Minibinder design against a Nitrosomonadales phage tail assembly protein

The target was a phage tail assembly protein from Nitrosomonadales, and the sequence used may represent just one of its domains.

Target sequence: MAFKLAVSETYPHAVIVQLPGEKTPRKLELDFYRLSQAQLTDLSARSRAGEIDDKQFGREVVAGWSGKAVTDEAGDAIEFSASALEQLLEVYPVPASIVTAFYESIGGAKQKN

The binder was a 79-residue minibinder that met the target with two helices.

Starting binder sequence: SSQEEEDLRILRPLQKMLRYLMINLFEVNQELESDDQSEEERERNERAAAILRFLISALKRLMRLYNQYIADRREEEEA

The two are predicted to dock like this:
Amino acid sequence: MAFKLAVSETYPHAVIVQLPGEKTPRKLELDFYRLSQAQLTDLSARSRAGEIDDKQFGREVVAGWSGKAVTDEAGDAIEFSASALEQLLEVYPVPASIVTAFYESIGGAKQKN
Amino acid sequence: SSQEEEDLRILRPLQKMLRYLMINLFEVNQELESDDQSEEERERNERAAAILRFLISALKRLMRLYNQYIADRREEEEA
Repeated sequence: MAFKLAVSETYPHAVIVQLPGEKTPRKLELDFYRLSQAQLTDLSARSRAGEIDDKQFGREVVAGWSGKAVTDEAGDAIEFSASALEQLLEVYPVPASIVTAFYESIGGAKQKN
Repeated sequence: SSQEEEDLRILRPLQKMLRYLMINLFEVNQELESDDQSEEERERNERAAAILRFLISALKRLMRLYNQYIADRREEEEA
């Protein structure tokens, strides 16, 4: 058996979105960029300093989505695009949910699944 | 509505606190990956990480309970 040297530039991760007033949280399956340690440090420092808000955080870490991860009112898939991402980021509390899920995906809160 | 505004006045600060806790945990985990810390520093960082994970879990649970309260209230208003 051989260790596979190449790692993908992106990885899928579920974002749990609790819309106010809904009893069941929604799942939003997004692809995140696999950021380097230097990129993670820079992103976190800018976020702590207030230089970026959660919407900008989402723009920087979300690489895409596939299938029916995001749909319109009729249930038809919305393909990933910068415009579609902006629409998604306007839904409260999607941006904050992405921040939480991203840190969980890099091992932040590993006992919380 | 003014009730929706009040609900968000509670939820938004909790989300901001959660963001801060997540950033702090990331930074502590970076320190734990360092090869140049003493065993005493490692133990302190491990305790800090455990406290942060507890606070993050407690805050997430509080937010879930508040969202359930919102949902239950809306159900009662429609009944």

The site combined a helical surface of the target with nearby loops. Binder helix 1 ran from target P20 and Y92, past A96, T100 and Y103, to a stretch bearing L40, T41, S44 and R48, with target D54 alongside. Binder helix 2 reached target E104 and followed the target loop from Q18 to K23.

All structures and effects on binding described here came from a prediction model and are presumably reasonable estimates, but none was measured. Each mutant was made from and compared with the template, meaning the best design up to that point. Mutations always refer to binder residues.

1. E27K+R74K was predicted to be neutral. In helix 1, E27 had formed a salt bridge with target R48, whereas lysine, now of the same charge as that arginine, only grazed it. In helix 2, K74 still lay against target G21 but lacked the hydrogen bond that R74 had made to the backbone of target P20. Elsewhere, binder I23 gained contact with target S44, and binder I70 lost contact with target G21. The two polar interactions therefore seemed dispensable, although offsetting effects could not be excluded. The starting design remained the template.

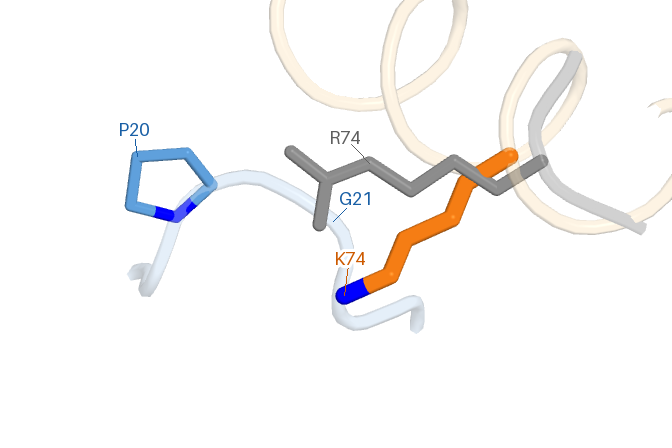
R74K beside target P20 and G21, with the old side chain in gray, the new one in orange and target residues in blue. Here and below, any dashes link polar atoms that lie close in one sampled model; the discussion ignores those that don't recur across predictions.

2. Q15H, in helix 1, was predicted to be beneficial. The glutamine had hydrogen-bonded to target Y92 and rested against both Y92 and A96. Histidine gave up the hydrogen bond but touched target P93 as well as the other two residues. A flat, fairly rigid ring may have suited this patch of tyrosine, proline and alanine better than a flexible amide. The mutant became the template.

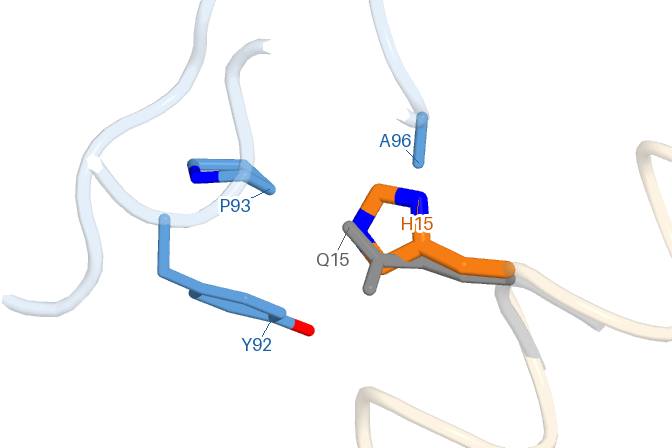
Q15H with target Y92, P93 and A96.

3. For R19S, also in helix 1, the predicted effect was deleterious. R19 had formed a salt bridge with target D54 and leaned on target V99. Serine managed a hydrogen bond to D54, but it had no charge to offer and no longer reached V99. Binder I23 also lost contact with target R48, while binder L11 gained a backbone hydrogen bond to target Y92. The result suggested that this position needed the length or positive charge of arginine, and R19 was kept.

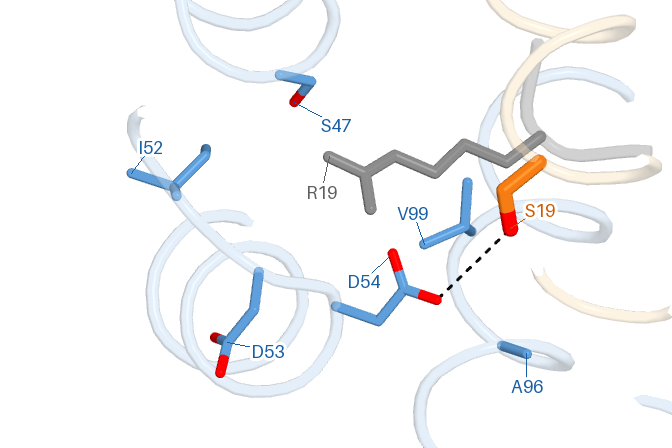
R19S among target S47, I52, D53, D54, A96 and V99.

4. R12Y was predicted to be deleterious. Both arginine and tyrosine at this helix 1 position sat against target Y92, and binder H15 even gained a hydrogen bond to Y92 in the mutant, so the contacts did not explain the decline. One possibility is that a flexible, positively charged side chain complemented the tyrosine ring better than another aromatic ring did. The template was unchanged.

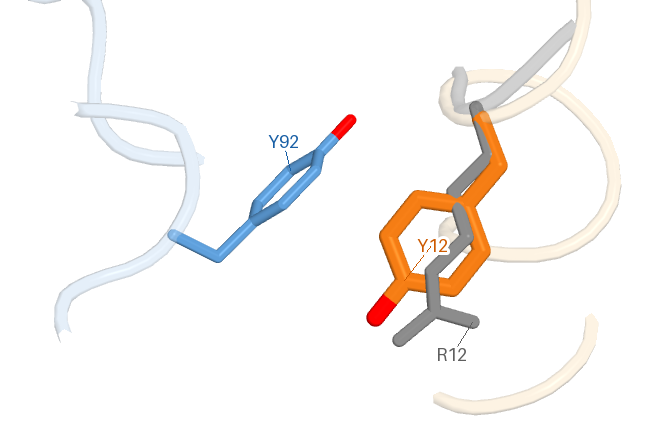
R12Y next to target Y92.

5. The double mutant H15I+E75N was predicted to be strongly deleterious. I15 touched the same target residues as histidine had, namely Y92, P93 and A96, but with a branched aliphatic group in place of a ring. Near the end of helix 2, the salt bridge between E75 and target K23 gave way to marginal contact from the uncharged asparagine. A poorer fit at position 15, the lost charge pair or both could have been responsible, as neither mutation was tried alone. Neither was carried forward.

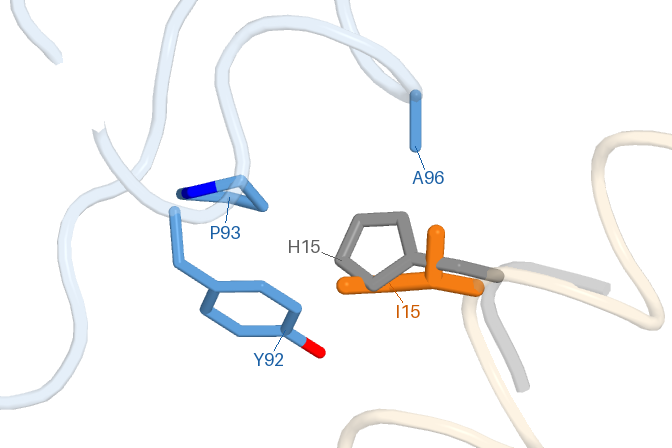
H15I with target Y92, P93 and A96.

6. M22L+R64F was predicted to be beneficial. In helix 1, L22 lay against target T100 and Y103, just as methionine had. In helix 2, R64 had only brushed target P25, and F64 made similarly faint contact with target Q18, K23 and P25. Binder Q68 also gained a hydrogen bond to the backbone of target K23. Leucine may have filled its hydrophobic spot with less flexibility, or phenylalanine may have helped helix 2 settle against the loop, but the gain could not be assigned to either. Both mutations joined Q15H in the template.

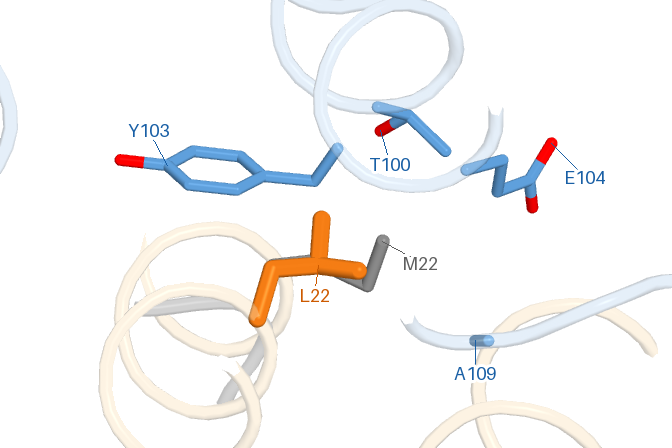
M22L near target T100, Y103, E104 and A109.

7. A50K came out neutral in the prediction. Neither alanine nor lysine at this helix 2 position made stable contact with the target, so the added charge had no evident partner there. Binder H15, whose contact with target Y92 came and went between models, touched it in this one. The mutation was not adopted.

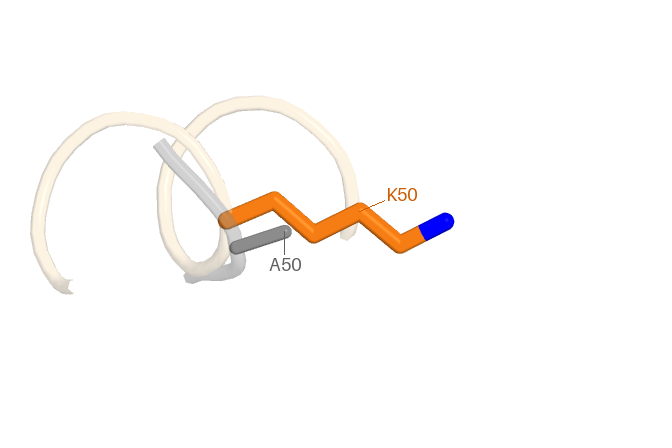
A50K, with no target residue close enough to be drawn.

8. F26Y+E27D, a pair of neighbors in helix 1, was predicted to be deleterious. F26 had nestled among target L40, T41, S44, Y103 and I106. Tyrosine kept those contacts and added hydrogen bonds to T41, including its backbone, while D27 preserved the salt bridge with target R48. However, binder Q30 lost its hydrogen bond to target T41, and binder Y20 lost contact with target R48. The new hydroxyl may have competed with Q30 in a largely nonpolar pocket, or the shorter aspartate may have drawn R48 into a less favorable position. The two effects were not separated, and both mutations were dropped.

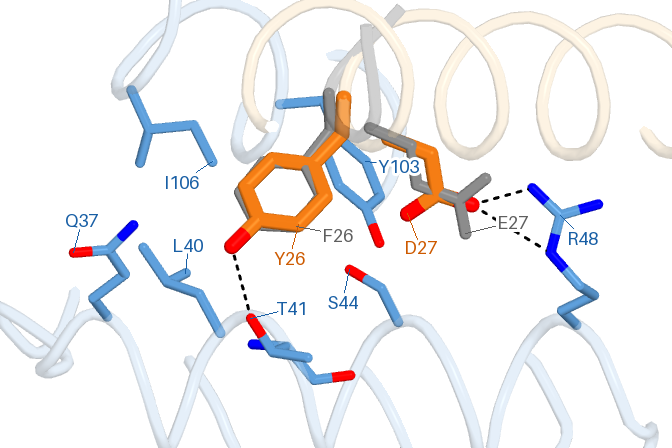
F26Y+E27D with target Q37, L40, T41, S44, R48, Y103 and I106.

9. The prediction for Y20M was neutral. Methionine took over the contact that this helix 1 tyrosine had made with target R48, which suggested that an aromatic ring offered no particular advantage there. The template retained Y20.

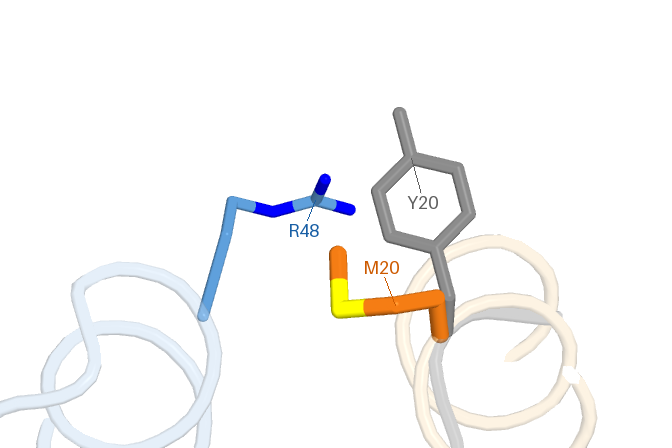
Y20M beside target R48.

10. E33G+M63I was also predicted to be neutral. Position 33 in helix 1 and position 63 in helix 2 had no persistent target contacts before or after mutation. Binder I70 picked up contacts with target P20 and G21, with no evident benefit. Glycine generally destabilizes helices, but no net penalty appeared here. Neither mutation was kept.

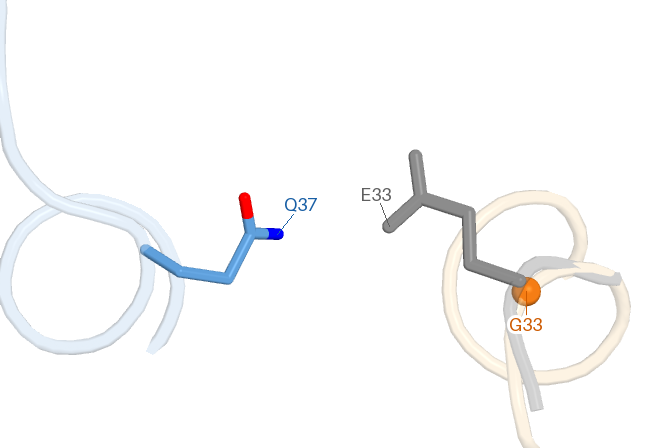
E33G in the vicinity of target Q37.

11. Q30E, in helix 1, was predicted to have a neutral effect. The glutamine had hydrogen-bonded to target T41, and glutamate bonded to both T41 and target Q37. Binder H15 again touched target Y92. Amide and carboxylate can each accept hydrogen bonds, which may explain why they were interchangeable at this polar end of the site. The template stayed as it was.

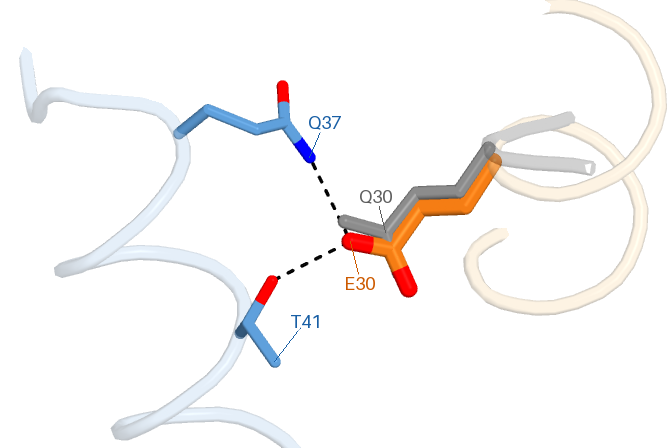
Q30E with target Q37 and T41.

12. R12K+Y20G was predicted to be neutral. K12 rested on target Y92 as arginine had, preserving a long, positively charged side chain next to the ring. Glycine at position 20 removed the contact with target R48 altogether. Together with Y20M, this suggested that binder Y20 contributed little. The pair was not carried forward.

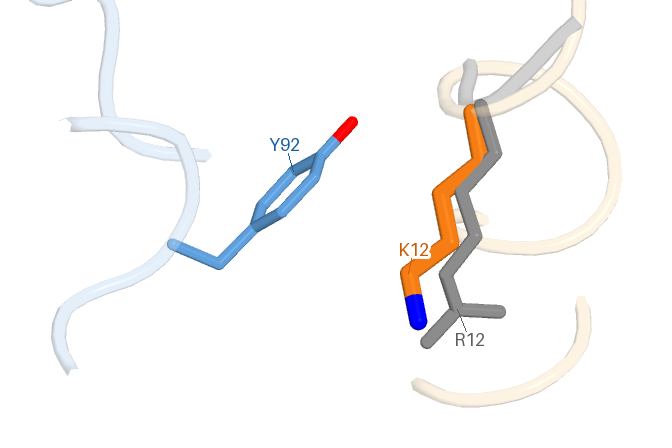
R12K next to target Y92.

13. With A71G, in helix 2, the prediction was again neutral. The alanine had fitted against target G21 and K23, which glycine barely reached. Binder R74 lost its contact with target G21, while binder I70 gained one. In helix 1, H15 touched target Y92 and R19 added a hydrogen bond to the backbone of target S47. These shifts may have offset the missing methyl group, or it may have mattered little to begin with. A71 was retained.

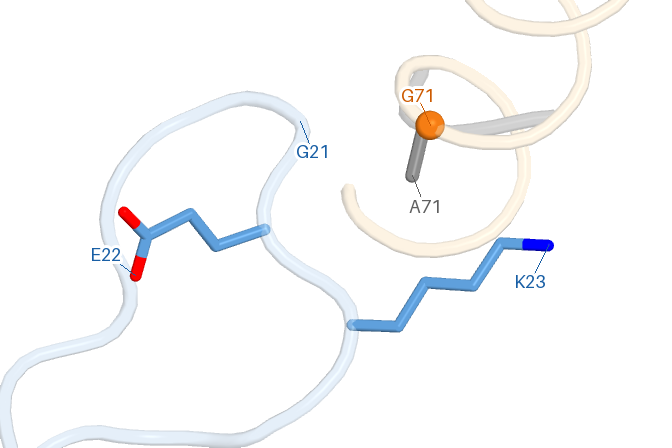
A71G beside target G21, E22 and K23.

14. E41D+E43R was predicted to be neutral. Both positions lay early in helix 2 and made no lasting contact with the target in either form, which probably explains why even a charge reversal was tolerated. Far from the mutations, binder H15 touched and hydrogen-bonded to target Y92 without improving the design. The template did not change.

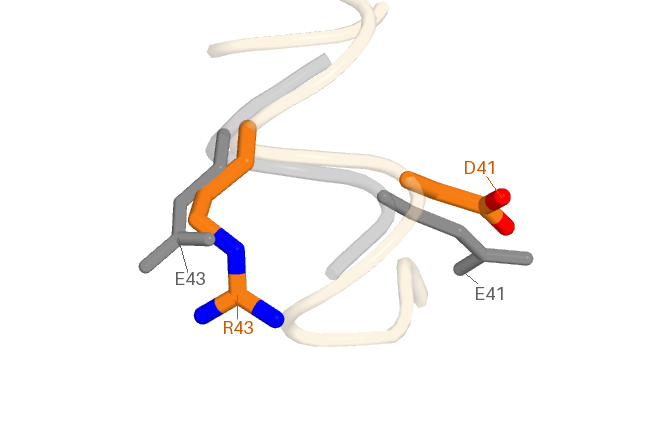
E41D+E43R, with no target residue near enough to be drawn.

15. On its own, R12K was predicted to be neutral. Lysine maintained the contact with target Y92, which binder H15 also touched. All three side chains seen at position 12 reached Y92, but only tyrosine fared worse, consistent with a preference for a flexible cation. The result also made it unlikely that R12K had masked a cost of Y20G in mutant 12. R12 stayed in the template.

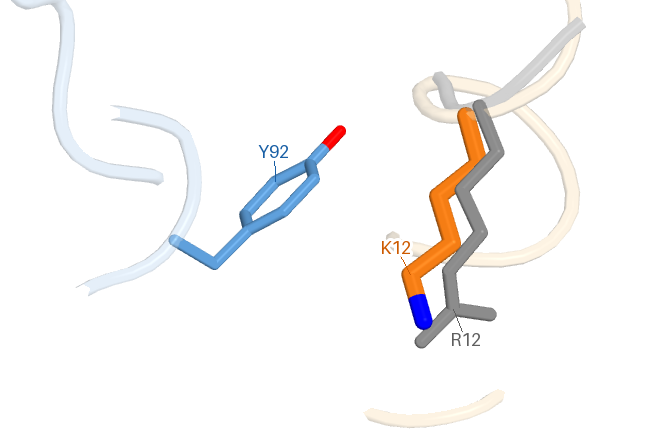
R12K with target Y92.

16. The single mutation E41D was predicted to be neutral. Shortening this acidic side chain left it out of steady contact with the target, as before, and the only contact gained was the recurring one between binder H15 and target Y92. The mutation was not adopted.

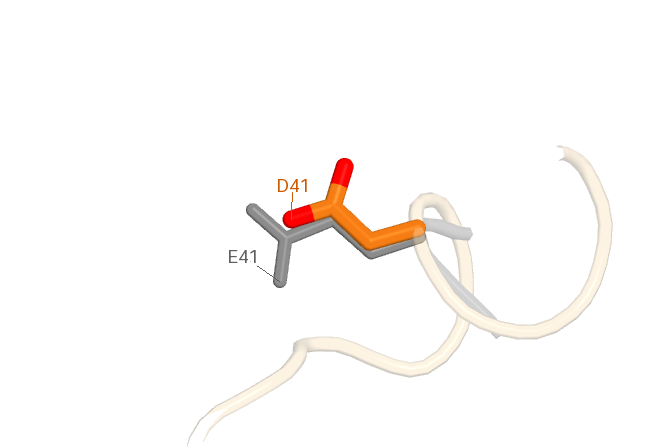
E41D, with no target residue close enough to be drawn.

The best design overall was mutant 6, which carried Q15H+M22L+R64F. It was predicted to improve on the starting design, and its interface was modelled with confidence.

Final binder sequence: SSQEEEDLRILRPLHKMLRYLLINLFEVNQELESDDQSEEERERNERAAAILRFLISALKRLMFLYNQYIADRREEEEA

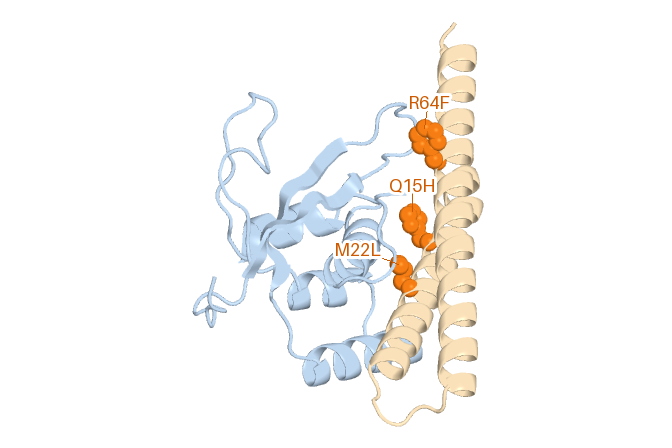
The whole final complex, with the target in pale blue, the binder in pale orange and the side chains that differ from the start as orange spheres.

For this target, the predictions favored a mostly nonpolar face on binder helix 1, with L22 on target T100 and Y103, F26 among target L40, Y103 and I106, and I23 and L25 alongside, although the last two were never varied. They favored histidine at binder position 15 against target P93 and A96, arginine at 19 to pair with target D54, and arginine or lysine at 12 beside target Y92. On helix 2, the favored design had F64, introduced together with L22, near the target loop, and Q68 bonded to the backbone of target K23. It also kept binder D72 and E75 paired with target K23, and binder K60 with target E104.

The predictions argued against serine at binder position 19, tyrosine at 12, the pair F26Y+E27D and especially H15I+E75N. Binder positions 20, 30 and 71 tolerated the substitutions tried, as did those outside the interface. Extra hydrogen bonds alone did not make a design better, and side chain shape and charge appeared to be the more useful guides.